# Mutating a minibinder against a Lactococcus acyl carrier protein

The surface covered by the binder was a largely helical patch of an acyl carrier protein from Lactococcus, where isoleucine, valine, tryptophan and phenylalanine side chains lay among charged and polar ones. A 63-residue minibinder met it with its second and third helices.

The target sequence, possibly one domain of the protein: MTNKEILEEMLKWFSKRKKYVDTRTRINEQDIESLELLELFSYLETRFNVQFNLKELNKKSYESLENLSIGLSKNFNNIAWTDWYAVVVNIELPIFRRWLEFQFDRLVLFKIVDGKVLVGIQQGKNSKDSLRKIKEVVEKIEPYK

The starting binder: SELEKLAKEFFKLFEEAKKKGVSPKTLNVFSSMFANAIKKDGEKSEKMIKFLIKDLKKLLKKQ

Predicted complex (target, then binder):
Amino acid sequence: MTNKEILEEMLKWFSKRKKYVDTRTRINEQDIESLELLELFSYLETRFNVQFNLKELNKKSYESLENLSIGLSKNFNNIAWTDWYAVVVNIELPIFRRWLEFQFDRLVLFKIVDGKVLVGIQQGKNSKDSLRKIKEVVEKIEPYK
Amino acid sequence: SELEKLAKEFFKLFEEAKKKGVSPKTLNVFSSMFANAIKKDGEKSEKMIKFLIKDLKKLLKKQ
Repeated sequence: MTNKEILEEMLKWFSKRKKYVDTRTRINEQDIESLELLELFSYLETRFNVQFNLKELNKKSYESLENLSIGLSKNFNNIAWTDWYAVVVNIELPIFRRWLEFQFDRLVLFKIVDGKVLVGIQQGKNSKDSLRKIKEVVEKIEPYK
Repeated sequence: SELEKLAKEFFKLFEEAKKKGVSPKTLNVFSSMFANAIKKDGEKSEKMIKFLIKDLKKLLKKQ
């Protein structure tokens, strides 16, 4: 999702609440309360089916709704849209991680949990192709959870 | 060009890895990554090949 999509939903949310907001004006110079921001974040997480990591937003992200939409567009986990798989590889993990980055850019996620190597494939048009390519490189793959 | 220098260094290290008995599967993975790297625009290609050179050097140190 893009910052433009997030910003449009923000504006819809405030419009439904009959509150006029400006996207470039400082948030603390508008009639926007801290509780309203928390409610807005909850709405956006539900609307886009994502979880934001709000601790990693910097102070500049909060200077305007436009800046906030940019910060949020780069700072989320799409857990509900990701299928996770446990894999067994017979190549060194740093090399396998590099290969994932080269093949898929950021469409395939990598993490290690309790000694298990996990790959996360975002649901969508290319998920079958991503799974097929990964199967050619790994020794074993099975759905995780 | 800088890209030609980087490609030459990659293939030198790739041939060293072959001589030292690095598995065909690992070599094929490096070949695949290099092929993807050269399809990108100039600066991105250079950055990607630099990563491959670093990875090969680390691999060769373990041998």

Nothing was measured: the structures were predicted, and every effect on binding was judged by computer from the modelled interface. Each step mutated the best binder so far, the parent, and was compared with it.

1. Phe51→Tyr added a hydroxyl to a helix 3 ring that rested against the target's Arg98. Predicted affinity was essentially unchanged, and the parent stayed. Tyrosine kept that contact, although the binder's Ser32 lost its hydrogen bond to the target's Gln103. The hydroxyl apparently offered little.

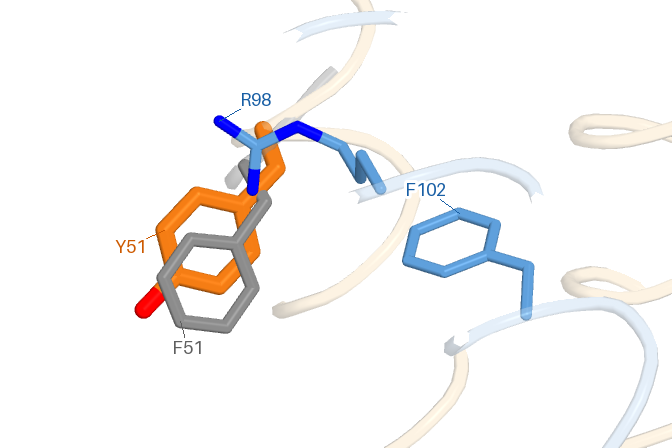
Phe51→Tyr beside Arg98 and Phe102, with the old side chain gray, the new one orange and target residues blue. Only one of the repeated predictions is pictured each time, with dashes for its possible hydrogen bonds; the description keeps to bonds found in a majority of the models.

2. Met48→Gln changed a helix 3 residue lying against the target's Phe102. Predicted affinity decreased, so methionine remained. The variant could not be placed reliably; a polar amide was probably a poorer partner for the aromatic ring.

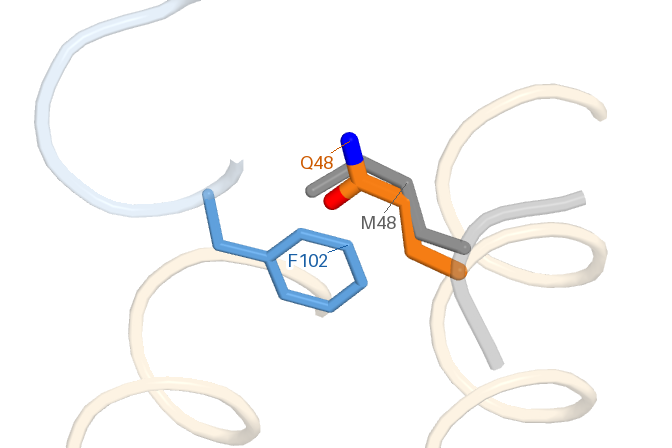
Met48→Gln beside the target's Phe102.

3. Leu59→Ala shortened a helix 3 side chain that grazed the target's Glu92 and Ile95. This decreased predicted affinity and was dropped. No dependable binding geometry emerged. Despite its light contact, leucine may have sealed the interface edge or supported the binder's fold.

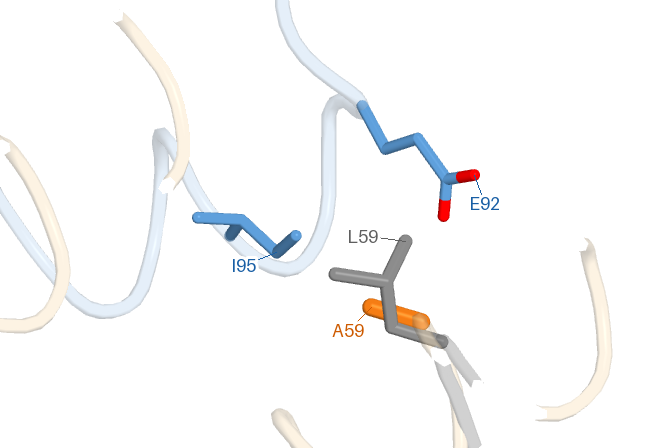
Leu59→Ala, laid onto the parent's pose, near the target's Glu92 and Ile95.

4. Val29→Pro and Phe30→Asp in helix 2 came with Phe51→His and Asp55→Ser in helix 3. Valine had touched the target's Ile91 and Trp99, Phe30 its Ile95, and Phe51 its Arg98, with which Asp55 formed a salt bridge. Predicted affinity decreased sharply, and the set was discarded. Its placement was uncertain. A helix-breaking proline, a charge beside isoleucine and a missing salt bridge were all plausible causes.

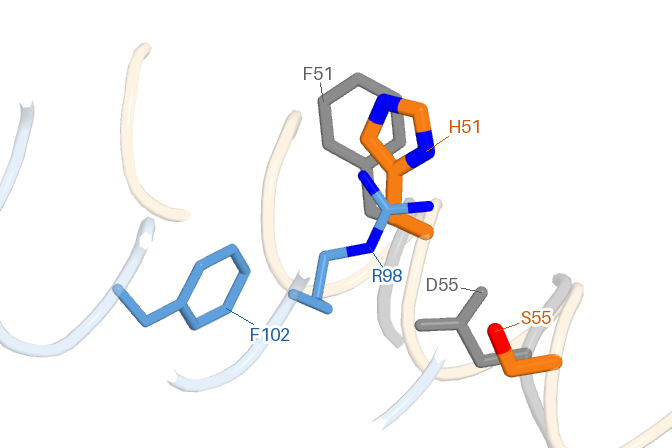
Phe51→His and Asp55→Ser, laid onto the parent's pose, near the target's Arg98 and Phe102.

5. Ser32→Gln lengthened a helix 2 residue that hydrogen-bonded to the target's Gln103. Predicted affinity increased, making this the new parent. Glutamine bonded to both Gln103 and the target's Trp99, suggesting that its longer reach brought a second partner within range.

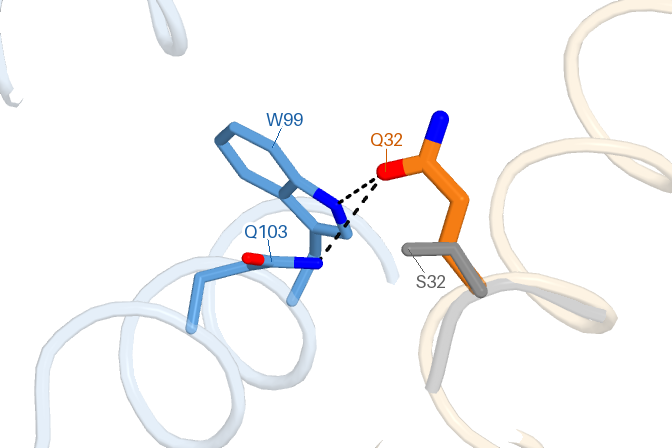
Ser32→Gln beside the target's Trp99 and Gln103.

6. Thr26→His, Met33→Glu, Phe51→Arg and Asp55→Glu came together. In helix 2, threonine had brushed the target's Ile91 and Ile95, while methionine lay against its Arg98, Trp99 and Phe102; the other two contacted Arg98. A large decrease in predicted affinity left the parent in place. The complex was poorly defined. Burying glutamate among aromatic rings, or setting arginine against arginine, could have been costly, but neither was tested alone.

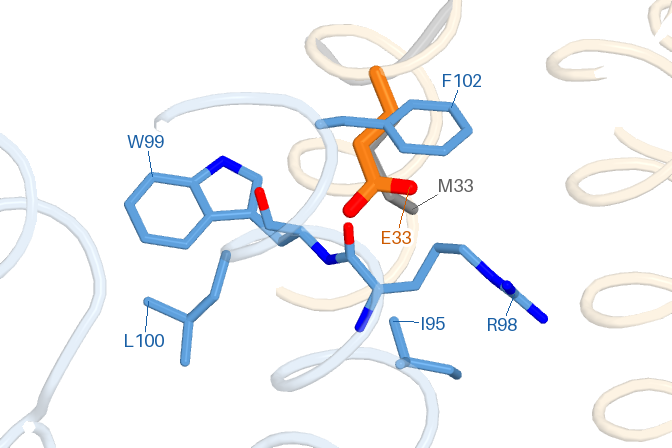
Met33→Glu, laid onto the parent's pose, among the target's Ile95, Arg98, Trp99, Leu100 and Phe102.

7. Lys58→Asn removed a helix 3 charge that had no stable target partner. Predicted affinity held steady, and lysine stayed. Asparagine found no partner either, which probably explained the indifference.

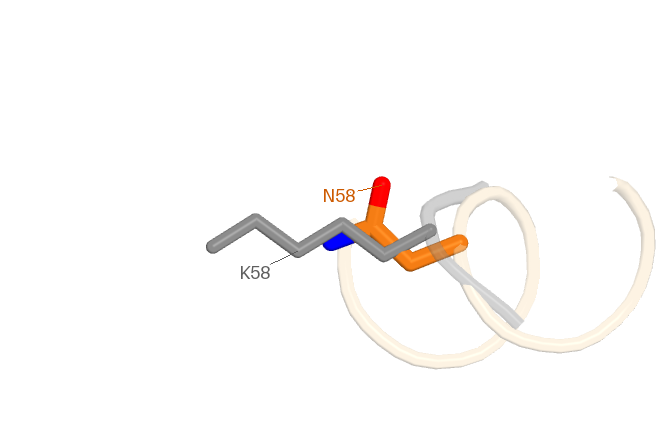
Lys58→Asn, with no target residue close enough to draw.

8. Thr26→Ile altered the helix 2 residue skimming the target's Ile91 and Ile95. Predicted affinity decreased steeply, and the mutation was set aside. The model gave no trustworthy arrangement. Although the neighbours were hydrophobic, there may have been too little room for a larger side chain.

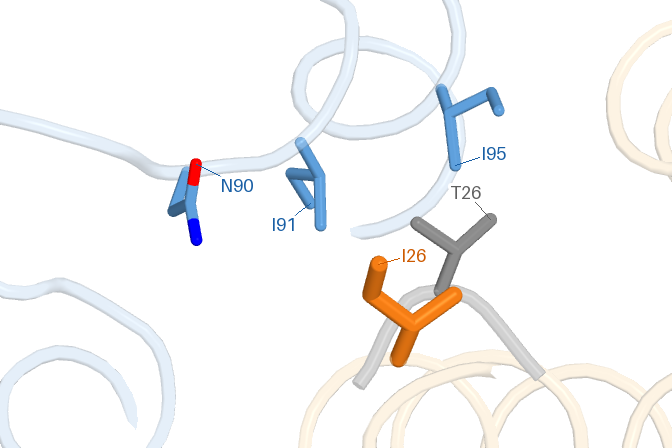
Thr26→Ile near the target's Asn90, Ile91 and Ile95.

9. Ala37→Lys in helix 2 accompanied Met48→Gly, Leu52→Tyr and Lys62→Arg in helix 3. Methionine and leucine had pressed against the target's Phe102, alanine had grazed it, and lysine lightly touched its Glu92. The combination greatly decreased predicted affinity and was not kept. With no reliable complex to inspect, one could only suspect that remodelling three neighbours of Phe102 had spoiled their fit.

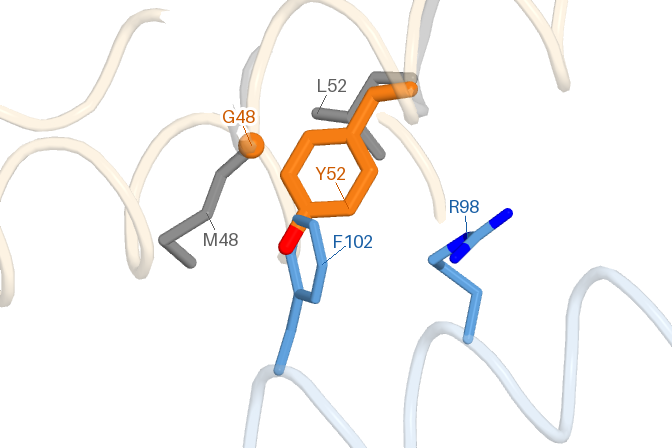
Leu52→Tyr and Met48→Gly, laid onto the parent's pose, near the target's Arg98 and Phe102.

10. Leu52→Tyr was next made alone, replacing a contact with the target's Phe102. Predicted affinity again decreased sharply, so leucine stayed. The binder's position remained unresolved. Tyrosine was thus damaging enough by itself, perhaps because its ring did not fit the space.

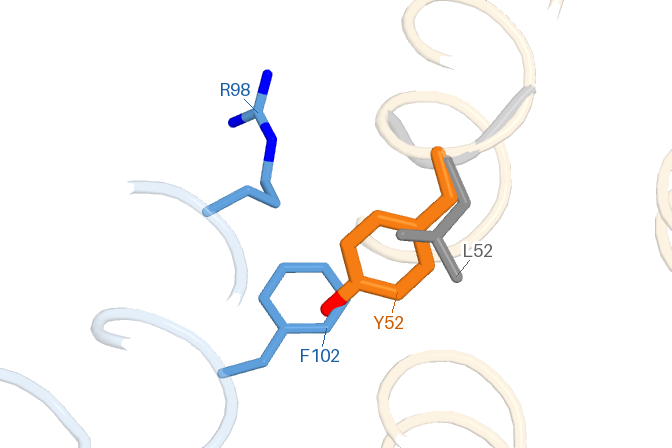
Leu52→Tyr, laid onto the parent's pose, near the target's Arg98 and Phe102.

11. Phe51→Leu exchanged the ring against the target's Arg98 for a smaller, branched side chain. An increase in predicted affinity made this the parent. Leucine retained Arg98 and also touched the target's Phe102, though that contact did not persist in later parents. It may have settled in more easily than either phenylalanine or tyrosine.

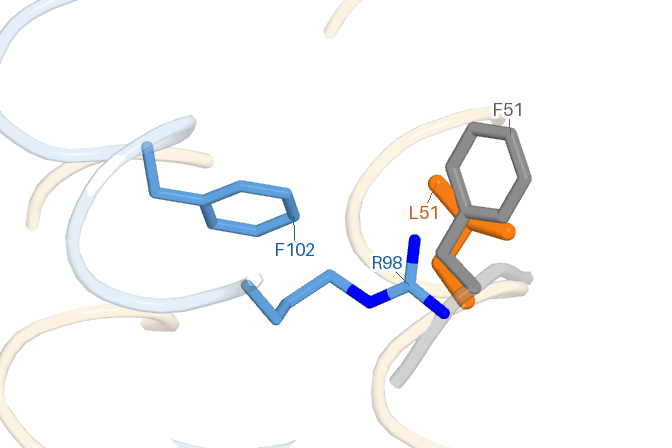
Phe51→Leu beside the target's Arg98 and Phe102.

12. Thr26→Ile returned on the new parent, where threonine lightly touched the target's Asn90, Ile91 and Ile95. Predicted affinity decreased, and threonine stayed. Isoleucine packed against Ile91, but the binder's Leu51 lost contact with the target's Phe102, and its Leu59 with Ile95. The added bulk seemed to buy one contact by displacing helix 3.

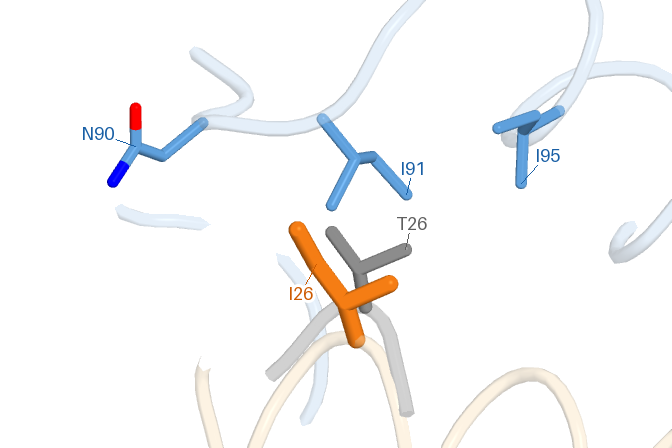
Thr26→Ile in the Leu51 binder, near the target's Asn90, Ile91 and Ile95.

13. Lys25→Met, Ser31→Thr and Asn36→Lys in helix 2 joined Lys54→Gln in helix 3. Lys25 had touched the target's Ile91 and formed a salt bridge with its Glu139, Asn36 had hydrogen-bonded to its Gln103, and the other two lacked lasting contacts. Predicted affinity increased, and all four were carried forward. Met25 lay against the target's Ile91 and Val137, Lys36 rested on Gln103, and Thr31 and Gln54 made no steady contact. Nonpolar packing may have outweighed the lost polar bonds, but no mutation could be credited individually.

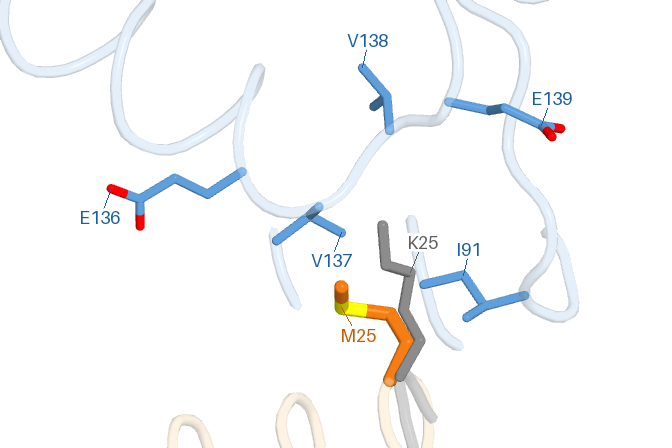
Lys25→Met near the target's Ile91, Glu136, Val137, Val138 and Glu139.

14. Met25→Lys, Gln32→Ser, Lys36→Asn and Leu51→Phe restored four starting residues. The outgoing side chains had contacted, respectively, the target's Ile91 and Val137, Trp99, Gln103, and Arg98. The decrease in predicted affinity was large, and the parent stood. Lys25 bridged to the target's Glu139 and bonded to the Val137 backbone, Asn36 bonded to Gln103, and Phe51 met Arg98, but Ser32 only brushed Trp99 and Gln103. The four removed residues evidently mattered as a group, since the remaining Thr31 and Gln54 did not preserve the gains.

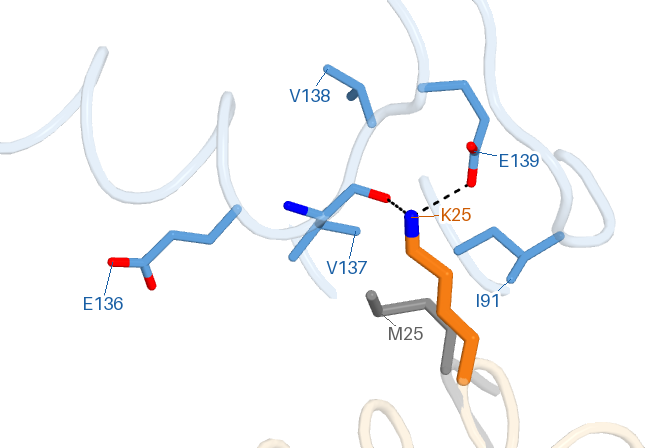
Met25→Lys near the target's Ile91, Glu136, Val137, Val138 and Glu139.

15. Leu52→Phe put a ring in place of the leucine against the target's Phe102. Predicted affinity decreased greatly, and leucine was retained. Phenylalanine touched the target's Arg98 and Phe102, and the binder's Lys36 gained a salt bridge to the target's Asp105, but the binder's Met33 lost Phe102. Taken with tyrosine, this pointed to ring bulk, more than the hydroxyl, as the problem.

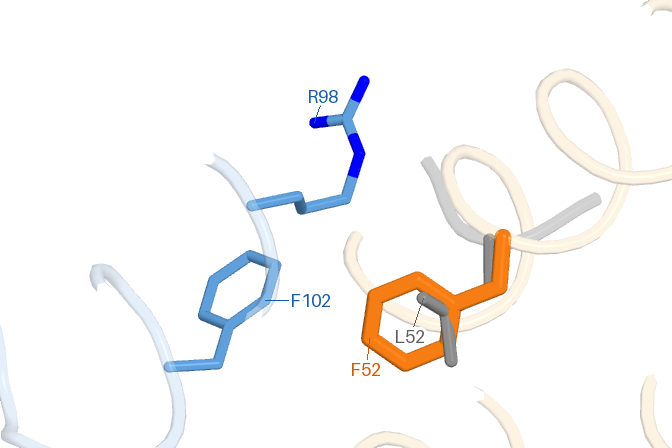
Leu52→Phe beside the target's Arg98 and Phe102.

16. Gln32→Leu replaced the amide hydrogen-bonded to the target's Trp99. Predicted affinity decreased, so glutamine remained. Leucine only skimmed Trp99 and the target's Val137. The position appeared to need both reach, which serine lacked, and a polar tip, which leucine lacked.

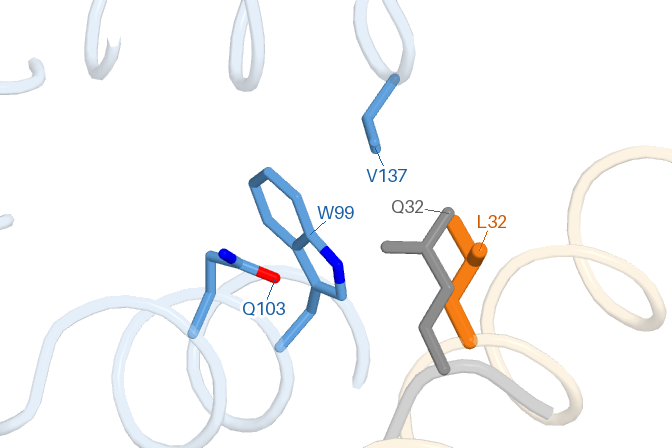
Gln32→Leu near the target's Trp99, Gln103 and Val137.

17. Lys47→Glu reversed a helix 3 charge with no persistent target contact. There was no appreciable change in predicted affinity, and the parent was kept. Glutamate also made no steady contact, so its charge probably mattered little.

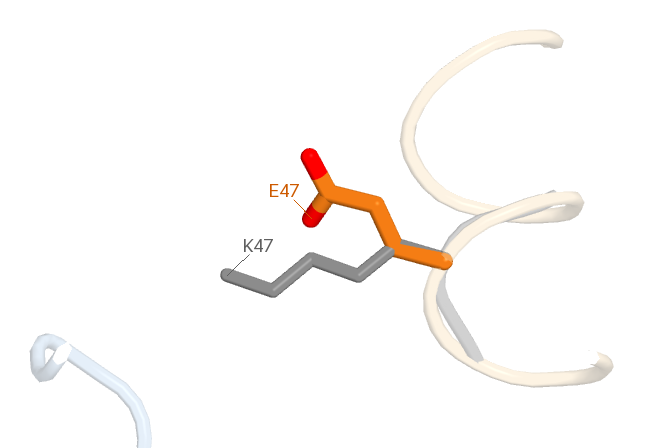
Lys47→Glu, with the parent laid onto the new pose and no target residue close enough to draw.

The best design came from step 13 and carried Lys25→Met, Ser31→Thr, Ser32→Gln, Asn36→Lys, Phe51→Leu and Lys54→Gln. Its interface was confidently modelled, with predicted affinity far above that of the start.

The final binder: SELEKLAKEFFKLFEEAKKKGVSPMTLNVFTQMFAKAIKKDGEKSEKMIKLLIQDLKKLLKKQ

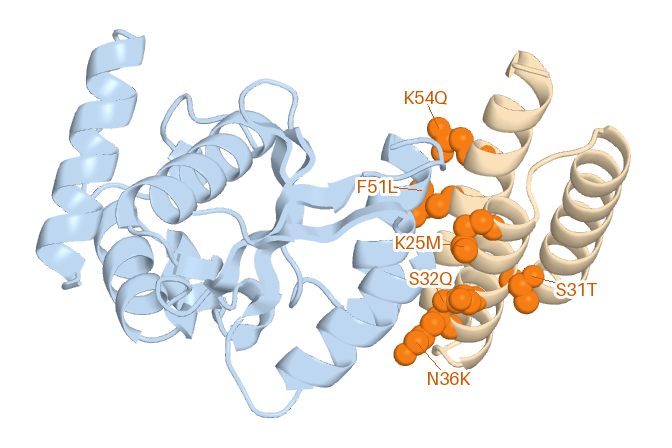
The final complex, with the target pale blue, the binder pale orange and side chains that differ from the start as orange spheres.

For this target, the predictions favored close-fitting nonpolar side chains: the binder's Met33, Met48 and Leu52 around the target's Phe102, Leu51 against Arg98, Phe30 and Leu59 against Ile95, and Met25 and Val29 over Ile91 and Val137. They also favored a long polar residue at binder position 32, bonding to the target's Trp99. The binder's Lys36 lay on Gln103, while its Asp55 and Lys62 paired with Arg98 and Glu92, though these three, like positions 25, 29, 30 and 33, were never tested singly. The choices to avoid were aromatic rings at binder position 52, isoleucine at 26, a polar amide at 48, alanine at 59 and leucine at 32. An added contact was no guarantee of higher predicted affinity, particularly when existing packing was lost with it.